# Designing a minibinder for an S4 domain protein

The target is an RNA-binding S4 domain-containing protein from Actinomycetota.

Target sequence: MRVDVWLWAVRLAKSRSVATAWCRAGHVRVNGSRVKPASSVKVGDTVEFRTDRDRVVDVVALLPRRVGAPEAVKAYVDRSPAPLPREYVAPAGVRDRGTGRPTKRERRALDRLRGRD

Starting binder sequence: EPELTREEYEEEKSAMLEAIDEFLAYEGASEEAKEFFRELLEEKLKNARTESEMMKALDEVMREMHEFIKELNQ

Predicted complex (target, then binder):
């Protein structure tokens, strides 16, 4: 079964188009290897993918179409690392991680993109 | 290829915007960067009417985001 369809079917990807794009971008791995959108996935495979955090799931069932969340969660075992609580994150350690203020390097990169437009 | 309904288009756009936001959050990008790339995607989607056209727009933004992240990590 196509991995991009499976990710969508089990509600791990928000849309089929997003699942396809993430596979193309190298954000999805099956059994440790980067995959193409049409790469096969089977029961017993481990799928890794990045959202705002690392997600790791073991495939339990193949679903041909997107289903409701109660049925979707039965199709895999979630082994994803637990996210750290927000209050645990030190301000100094995260002020460069999406805090709304760009670093010097980020500002330079954004200025280049704006100039290309 | 058939044109998307307004509902289908808006659902897909919302999913793409959320996915971009998640990608940039994972990479530690600023809120300014997230806003820039959301606006870039919306601009590229303005004339998209089919699923394929929306996917092309997302692929283009993804390429720009990867170059941006690559520059940050140099």
């Amino acid at each position: 079964m196509r991995v991009d369809v499976w990710l969508w079917a089990v509600r791990l990807a928000k849309s089929r188009s997003v699942a396809t794009a993430w596979c193309r971008a190298g954000h999805v791995r099956v059994n440790g290897s980067r995959v193409k959108p049409a790469s096969s996935v089977k029961v017993g495979d481990t799928v890794e993918f990045r959202t705002d955090r690392d997600r790791v799931v073991d495939v339990v069932a193949l679903l041909p179409r997107r289903v409701g969340a109660p049925e979707a969660v039965k199709a895999y075992v979630d082994r994803s690392p637990a996210p750290l609580p927000r209050e645990y994150v030190a301000p100094a350690g995260v002020r460069d991680r999406g805090t709304g203020r760009p670093t010097k390097r980020e500002r330079r990169a954004l200025d280049r993109l704006r100039g290309r437009d | 290829e058939p044109e998307l309904t307004r509902e289908e288009y808006e659902e897909e756009k919302s999913a793409m915007l959320e996915a971009i936001d998640e990608f940039l959050a994972y990479e530690g990008a600023s809120e300014e960067a997230k806003e820039f790339f959301r606006e870039l995607l919306e601009e590229k989607l303005k004339n998209a009417r089919t699923e394929s056209e929306m996917m092309k727009a997302l692929d283009e933004v993804m390429r720009e985001m990867h170059e941006f992240i690559k520059e940050l990590n140099q």

All structures and binding changes described here are computed predictions, not experimental observations.

## Mutant 1

What happens when the binder's third helix receives H66→E/L72→V?

Prediction: The modelled interface improves, and both edits enter the baseline. Binder H66 rested against target A25 and hydrogen-bonded to target H27, whereas glutamate only grazes them. The smaller valine keeps leucine's contact with target E106 but gives up its packing and backbone hydrogen bond with target R105. These lost contacts do not explain the gain, and neither edit can be credited alone.

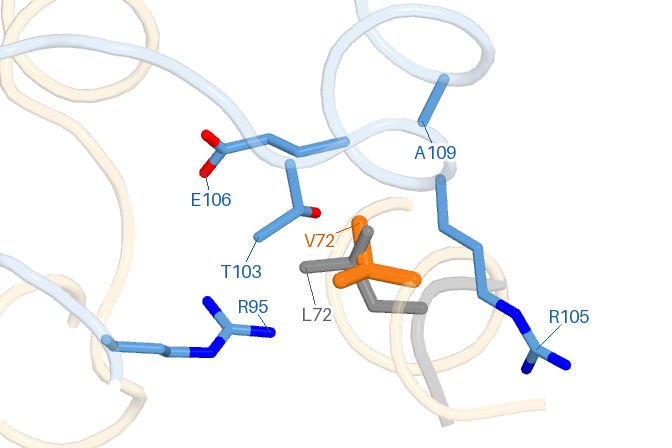
L72→V is shown with the old side chain in gray, the new one in orange, and target residues, including R105 and E106, in blue. Here and below, any dashes link polar atoms that lie close in one sampled model; only those that persist from model to model count as bonds in the text.

## Mutant 2

How does the binder fare with A29→R/D59→V, in the loop after helix 1 and in helix 3?

Prediction: The calculation disfavors the pair, so the baseline stands. Alanine scarcely reached the target, while arginine forms a salt bridge with target E106. Valine, meanwhile, exchanges aspartate's salt bridge to target R24 for nonpolar contact with target A21. This mutant alone cannot tell us which edit is responsible.

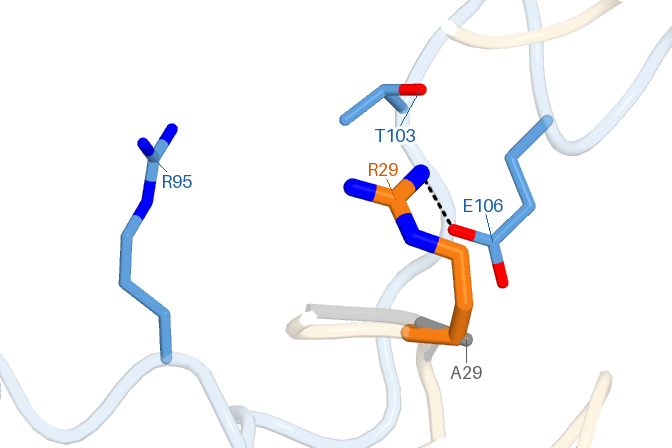
A29→R appears beside target R95, T103 and E106.

## Mutant 3

What does the loop edit A29→R do by itself?

Prediction: Computed affinity is essentially unchanged, and the edit is not kept. Arginine again pairs with target E106, but here it also lies near the positively charged target R97. Repulsion may offset the attraction, or an exposed salt bridge may simply be worth little against competition from water.

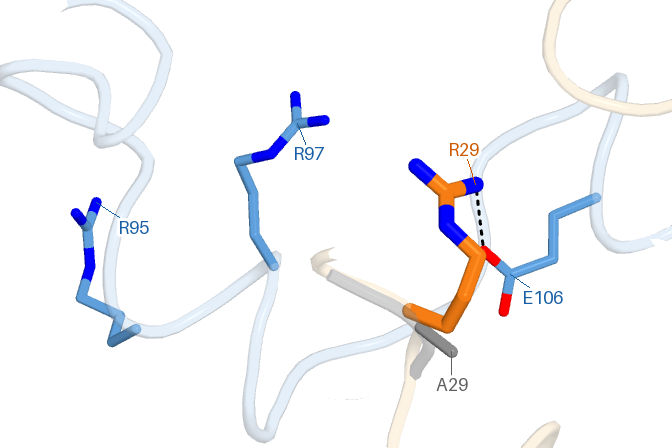
A29→R is drawn with target R95, R97 and E106.

## Mutant 4

And what of the helix 3 edit D59→V on its own?

Prediction: There is a predicted loss, and aspartate stays. Valine lies against target A21 but cannot pair with the charge of target R24. Contacts gained elsewhere, including binder L58 against target W22, do not compensate. The salt bridge seems to matter, and this edit probably accounts for the loss in mutant 2.

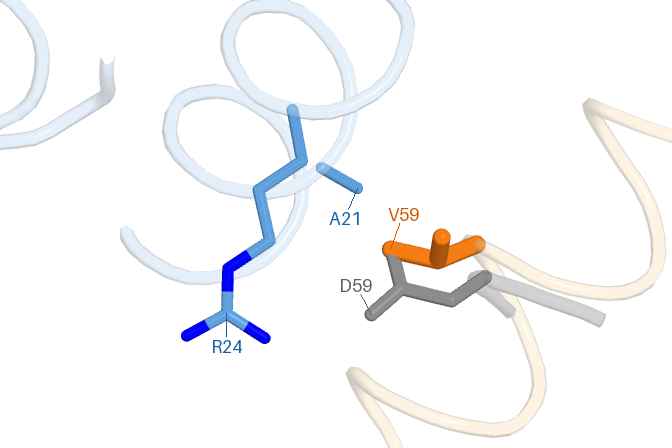
D59→V is shown next to target A21 and R24.

## Mutant 5

What follows from Y26→N, near the end of the binder's first helix?

Prediction: The modelled interface deteriorates sharply, and the edit is dropped. Tyrosine lay across target R50, D52, R53 and D54 and hydrogen-bonded to D54. Asparagine touches only D52, and binder E22 also loses contact with target T51. A small amide apparently lacks the reach and broad surface that this patch calls for.

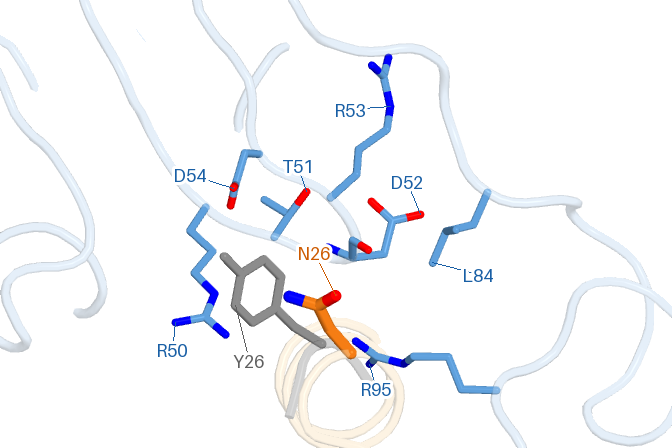
Y26→N appears with target residues including R50, D52, R53 and D54.

## Mutant 6

Suppose binder helices 1 and 3 change together: what does Y26→E/M55→H do?

Prediction: The calculation strongly disfavors it, leaving the baseline as it is. The binder cannot be placed reliably, so its new contacts are unknown. The edits remove the tyrosine ring and a methionine that lay against target S17 and T20. Glutamate might be repelled by target D52 and D54, but that is an inference from the baseline structure.

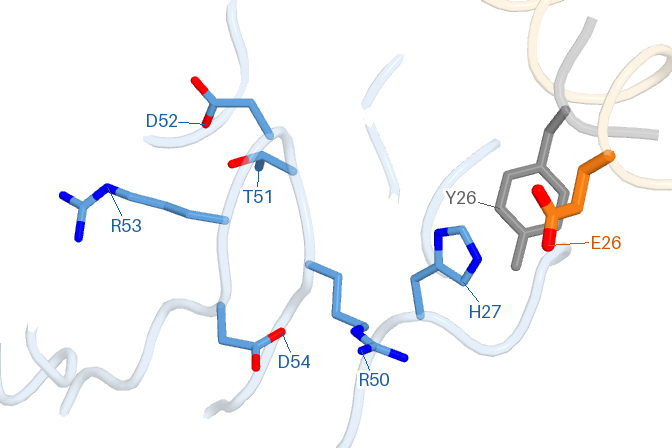
Y26→E is drawn with target H27 and the stretch from R50 to D54.

## Mutant 7

How does V72→E, at the end of the binder's third helix, affect the interface?

Prediction: The predicted effect is negative, so valine remains. Glutamate still touches target E106 and restores the backbone hydrogen bond to target R105, but it brings its own negative charge close to that of E106. Binder E71 also loses contact with target A109. Repulsion plausibly outweighs the recovered bond.

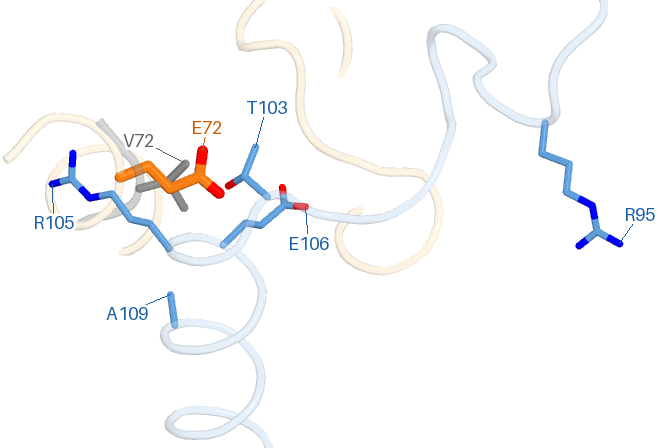
V72→E is shown among target residues including R105, E106 and A109.

## Mutant 8

What about L58→Y/V72→E, both in helix 3?

Prediction: Modelled affinity is much lower, and neither edit is kept. No trustworthy arrangement of the complex emerges. In the baseline, binder L58 fits against the small nonpolar target residues V18 and A21, where tyrosine may be too bulky. Since V72→E alone is less damaging, the tyrosine probably adds to the loss.

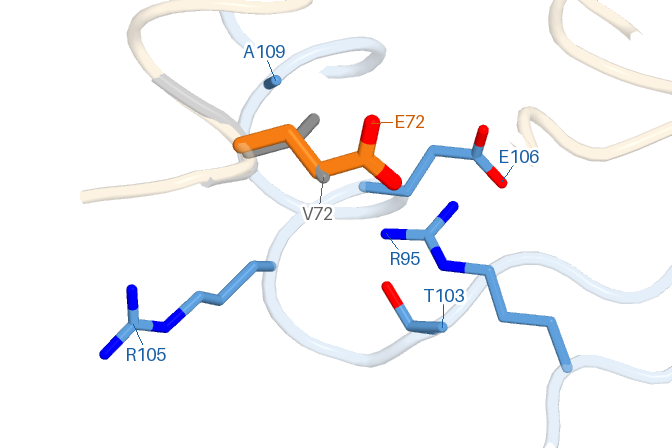
V72→E is shown near target R105, E106 and A109, with the mutant overlaid on the earlier design's pose.

## Mutant 9

Back in helix 1, what is the effect of Y26→H?

Prediction: The predicted loss is large, and tyrosine stays. Histidine hydrogen-bonds to target R50 and touches target D52 and R53, but loses both the packing and the hydrogen bond at target D54. As with asparagine, binder E22 parts from target T51. An aromatic ring alone seems insufficient; tyrosine's length and hydroxyl may both count.

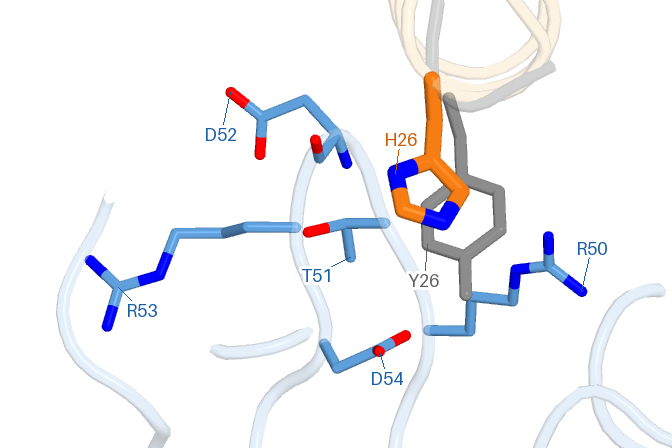
Y26→H appears alongside target residues R50 to D54.

## Mutant 10

Where does Y26→E/M55→N, spanning helices 1 and 3, leave the binder?

Prediction: The predicted effect is strongly negative, and the baseline holds. The modelled placement is too uncertain to say whether asparagine takes over methionine's contacts with target S17 and T20. This mutant shares Y26→E with mutant 6, and the single edits at that position make the missing tyrosine the leading suspect, though position 55 may contribute.

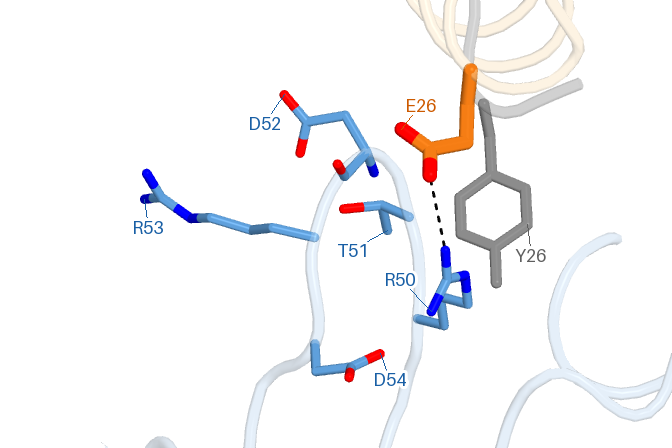
Y26→E is shown with target R50, T51, D52, R53 and D54.

## Mutant 11

One step along helix 1, what does E27→M bring?

Prediction: It brings a large predicted loss and is discarded. Glutamate formed a salt bridge with target R50, whereas the uncharged methionine finds no lasting partner. Binder Y26 also stops packing against target D54, and binder E22 against target T51. The salt bridge may therefore help hold this whole end of the helix in position.

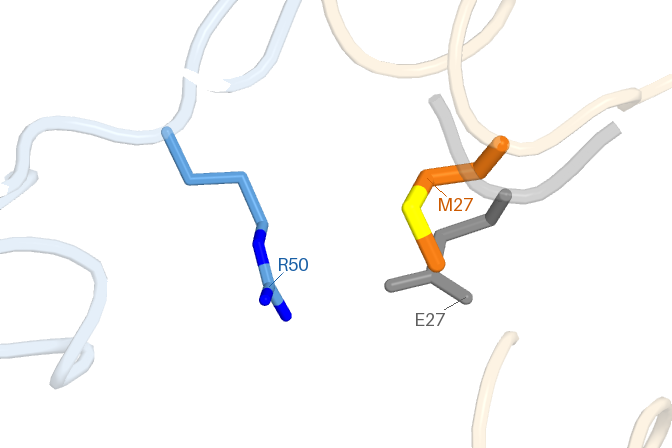
E27→M is drawn beside target R50.

## Mutant 12

How does the calculation treat F23→I/E67→A, in binder helices 1 and 3?

Prediction: The pair is heavily disfavored and is not carried forward. Phenylalanine lay against target H27, and isoleucine touches target A21, W22 and A25 as well. Alanine gives up a glancing contact with target R116. Elsewhere, new polar contacts appear, but binder E22 loses its packing with target D52, and binder L58 with target V18. The helices may sit differently, though the contacts neither clearly explain the loss nor single out an edit.

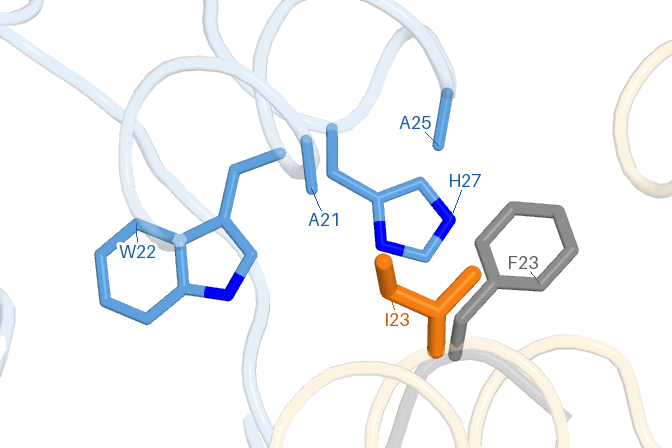
F23→I appears with target A21, W22, A25 and H27.

## Mutant 13

What comes of G28→L/E31→L, in the binder's loop and at the start of helix 2?

Prediction: The calculation shows no clear preference, so the baseline is retained. Position 28 exchanges a backbone hydrogen bond to target R95 for one to target G98, and its leucine leans on target R97. Binder L31 touches target G100 just as glutamate did. Backbone bonds need no particular side chain, which may help explain the tolerance.

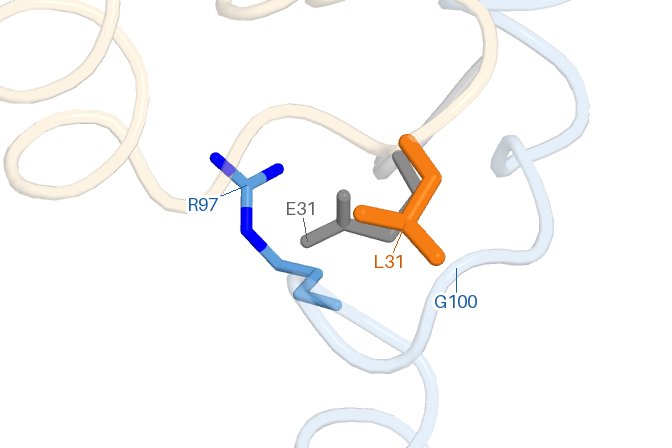
E31→L is shown near target R97 and G100.

## Mutant 14

What would you expect from E12→Y/V72→M, in helices 1 and 3?

Prediction: Computed affinity is far lower, and both edits are dropped. The complex is too uncertain for new contacts to be read. Binder E12 hydrogen-bonded to target S15 and S17 at the start of a target helix, where a negative charge is generally welcome. Tyrosine may be a poor substitute there, but its effect cannot be separated from that of replacing the valine beside target E106.

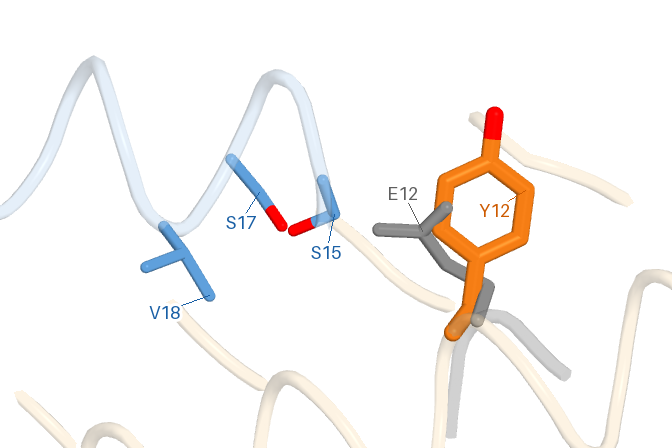
E12→Y is drawn with target S15, S17 and V18.

## Mutant 15

How does the interface respond to M55→T, early in the binder's third helix?

Prediction: The calculation favors the edit, and T55 joins the baseline. Threonine preserves methionine's packing against target S17 and T20 and adds a hydrogen bond to S17, which loses its bond to binder E12. A short hydroxyl-bearing side chain plausibly suits these small polar neighbors. Gains elsewhere, including a salt bridge from binder E22 to target K14, may also help.

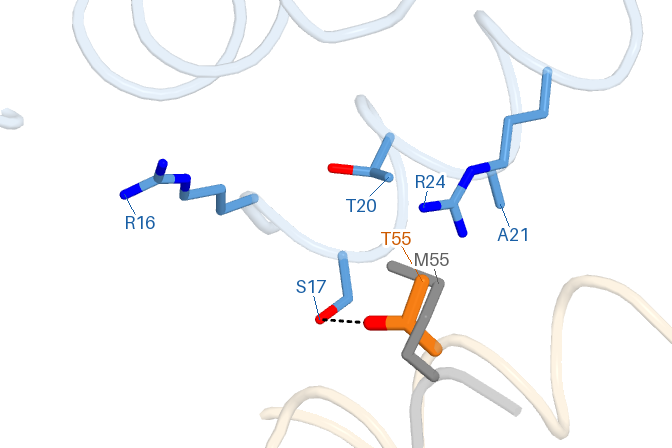
M55→T appears among target residues including S17 and T20.

## Mutant 16

With T55 now a helical turn away, what does D59→V do?

Prediction: The modelled interface deteriorates, and D59 is kept. This time valine touches target R24 as well as A21, yet the salt bridge is still lost. Binder A19 and F23 also lose contact with target W22. Losses on two different baselines suggest that touching this arginine is no substitute for pairing with its charge.

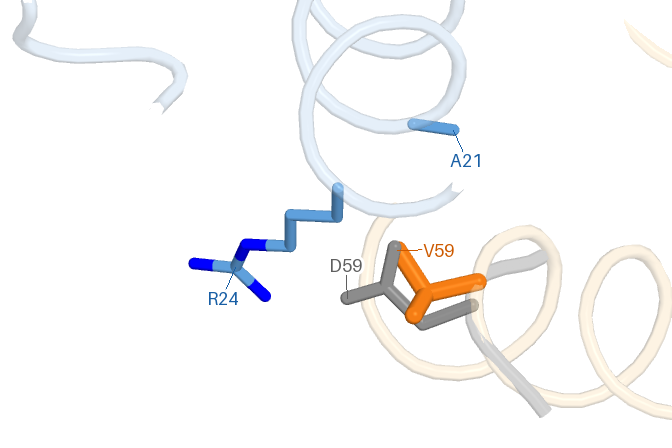
D59→V is drawn beside target A21 and R24.

## Mutant 17

What happens with A29→R/M62→Y, in the binder's loop and the middle of helix 3?

Prediction: There is a predicted gain, and both edits are adopted. Where alanine only brushed the target, arginine forms a salt bridge with target E106. Methionine touched target W22, while tyrosine spreads across target A21, W22, A25 and H27 and hydrogen-bonds to W22. The gain comes even though binder A19 and F23 lose contact with that tryptophan. Because A29→R was neutral on an earlier baseline, tyrosine is the likelier contributor, although it is not tested alone.

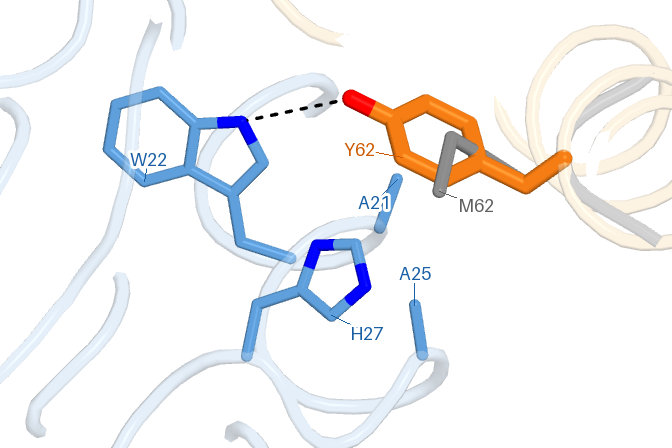
M62→Y is shown with target A21, W22, A25 and H27.

## What does this target want from a binder?

Mutant 17 is the best design overall. It carries A29→R/M55→T/M62→Y/H66→E/L72→V, and its predicted affinity is much higher than that of the starting binder.

Final binder sequence: EPELTREEYEEEKSAMLEAIDEFLAYEGRSEEAKEFFRELLEEKLKNARTESEMTKALDEVYREMEEFIKEVNQ

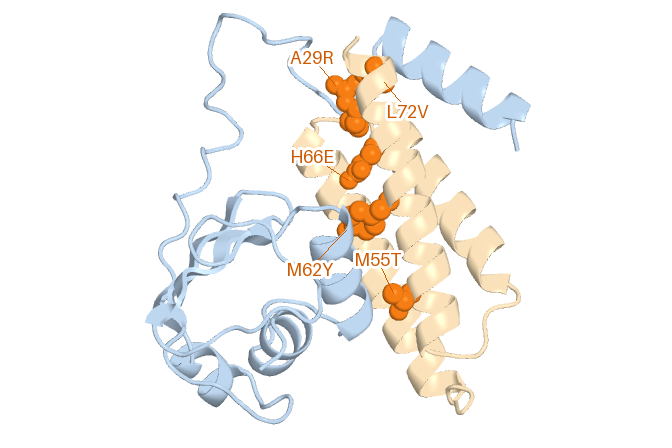
The final complex is shown with the target in pale blue, the binder in pale orange, and side chains that differ from the start as orange spheres.

On binder helix 1, the predictions most clearly favor tyrosine at 26, reaching along the target from R50 to D54, and an acidic side chain at 27 to pair with target R50. On helix 3, they favor a small hydroxyl-bearing residue at 55 for target S17, an acid at 59 for target R24, and probably tyrosine at 62 against target W22. At 72, beside target E106, they prefer valine to glutamate.

Binder F36, F37 and F68 supply nonpolar packing around target L110 and L113 in the model, although no mutant tests them. Binder positions 28, 29 and 31 appear tolerant of the edits tried.

The predictions argue against shortening binder Y26, making 27 or 59 nonpolar, or placing an acid at 72. With less certainty, since the evidence comes from paired edits, they also favor keeping the binder's hydrogen-bonding E12, aromatic F23 and aliphatic L58.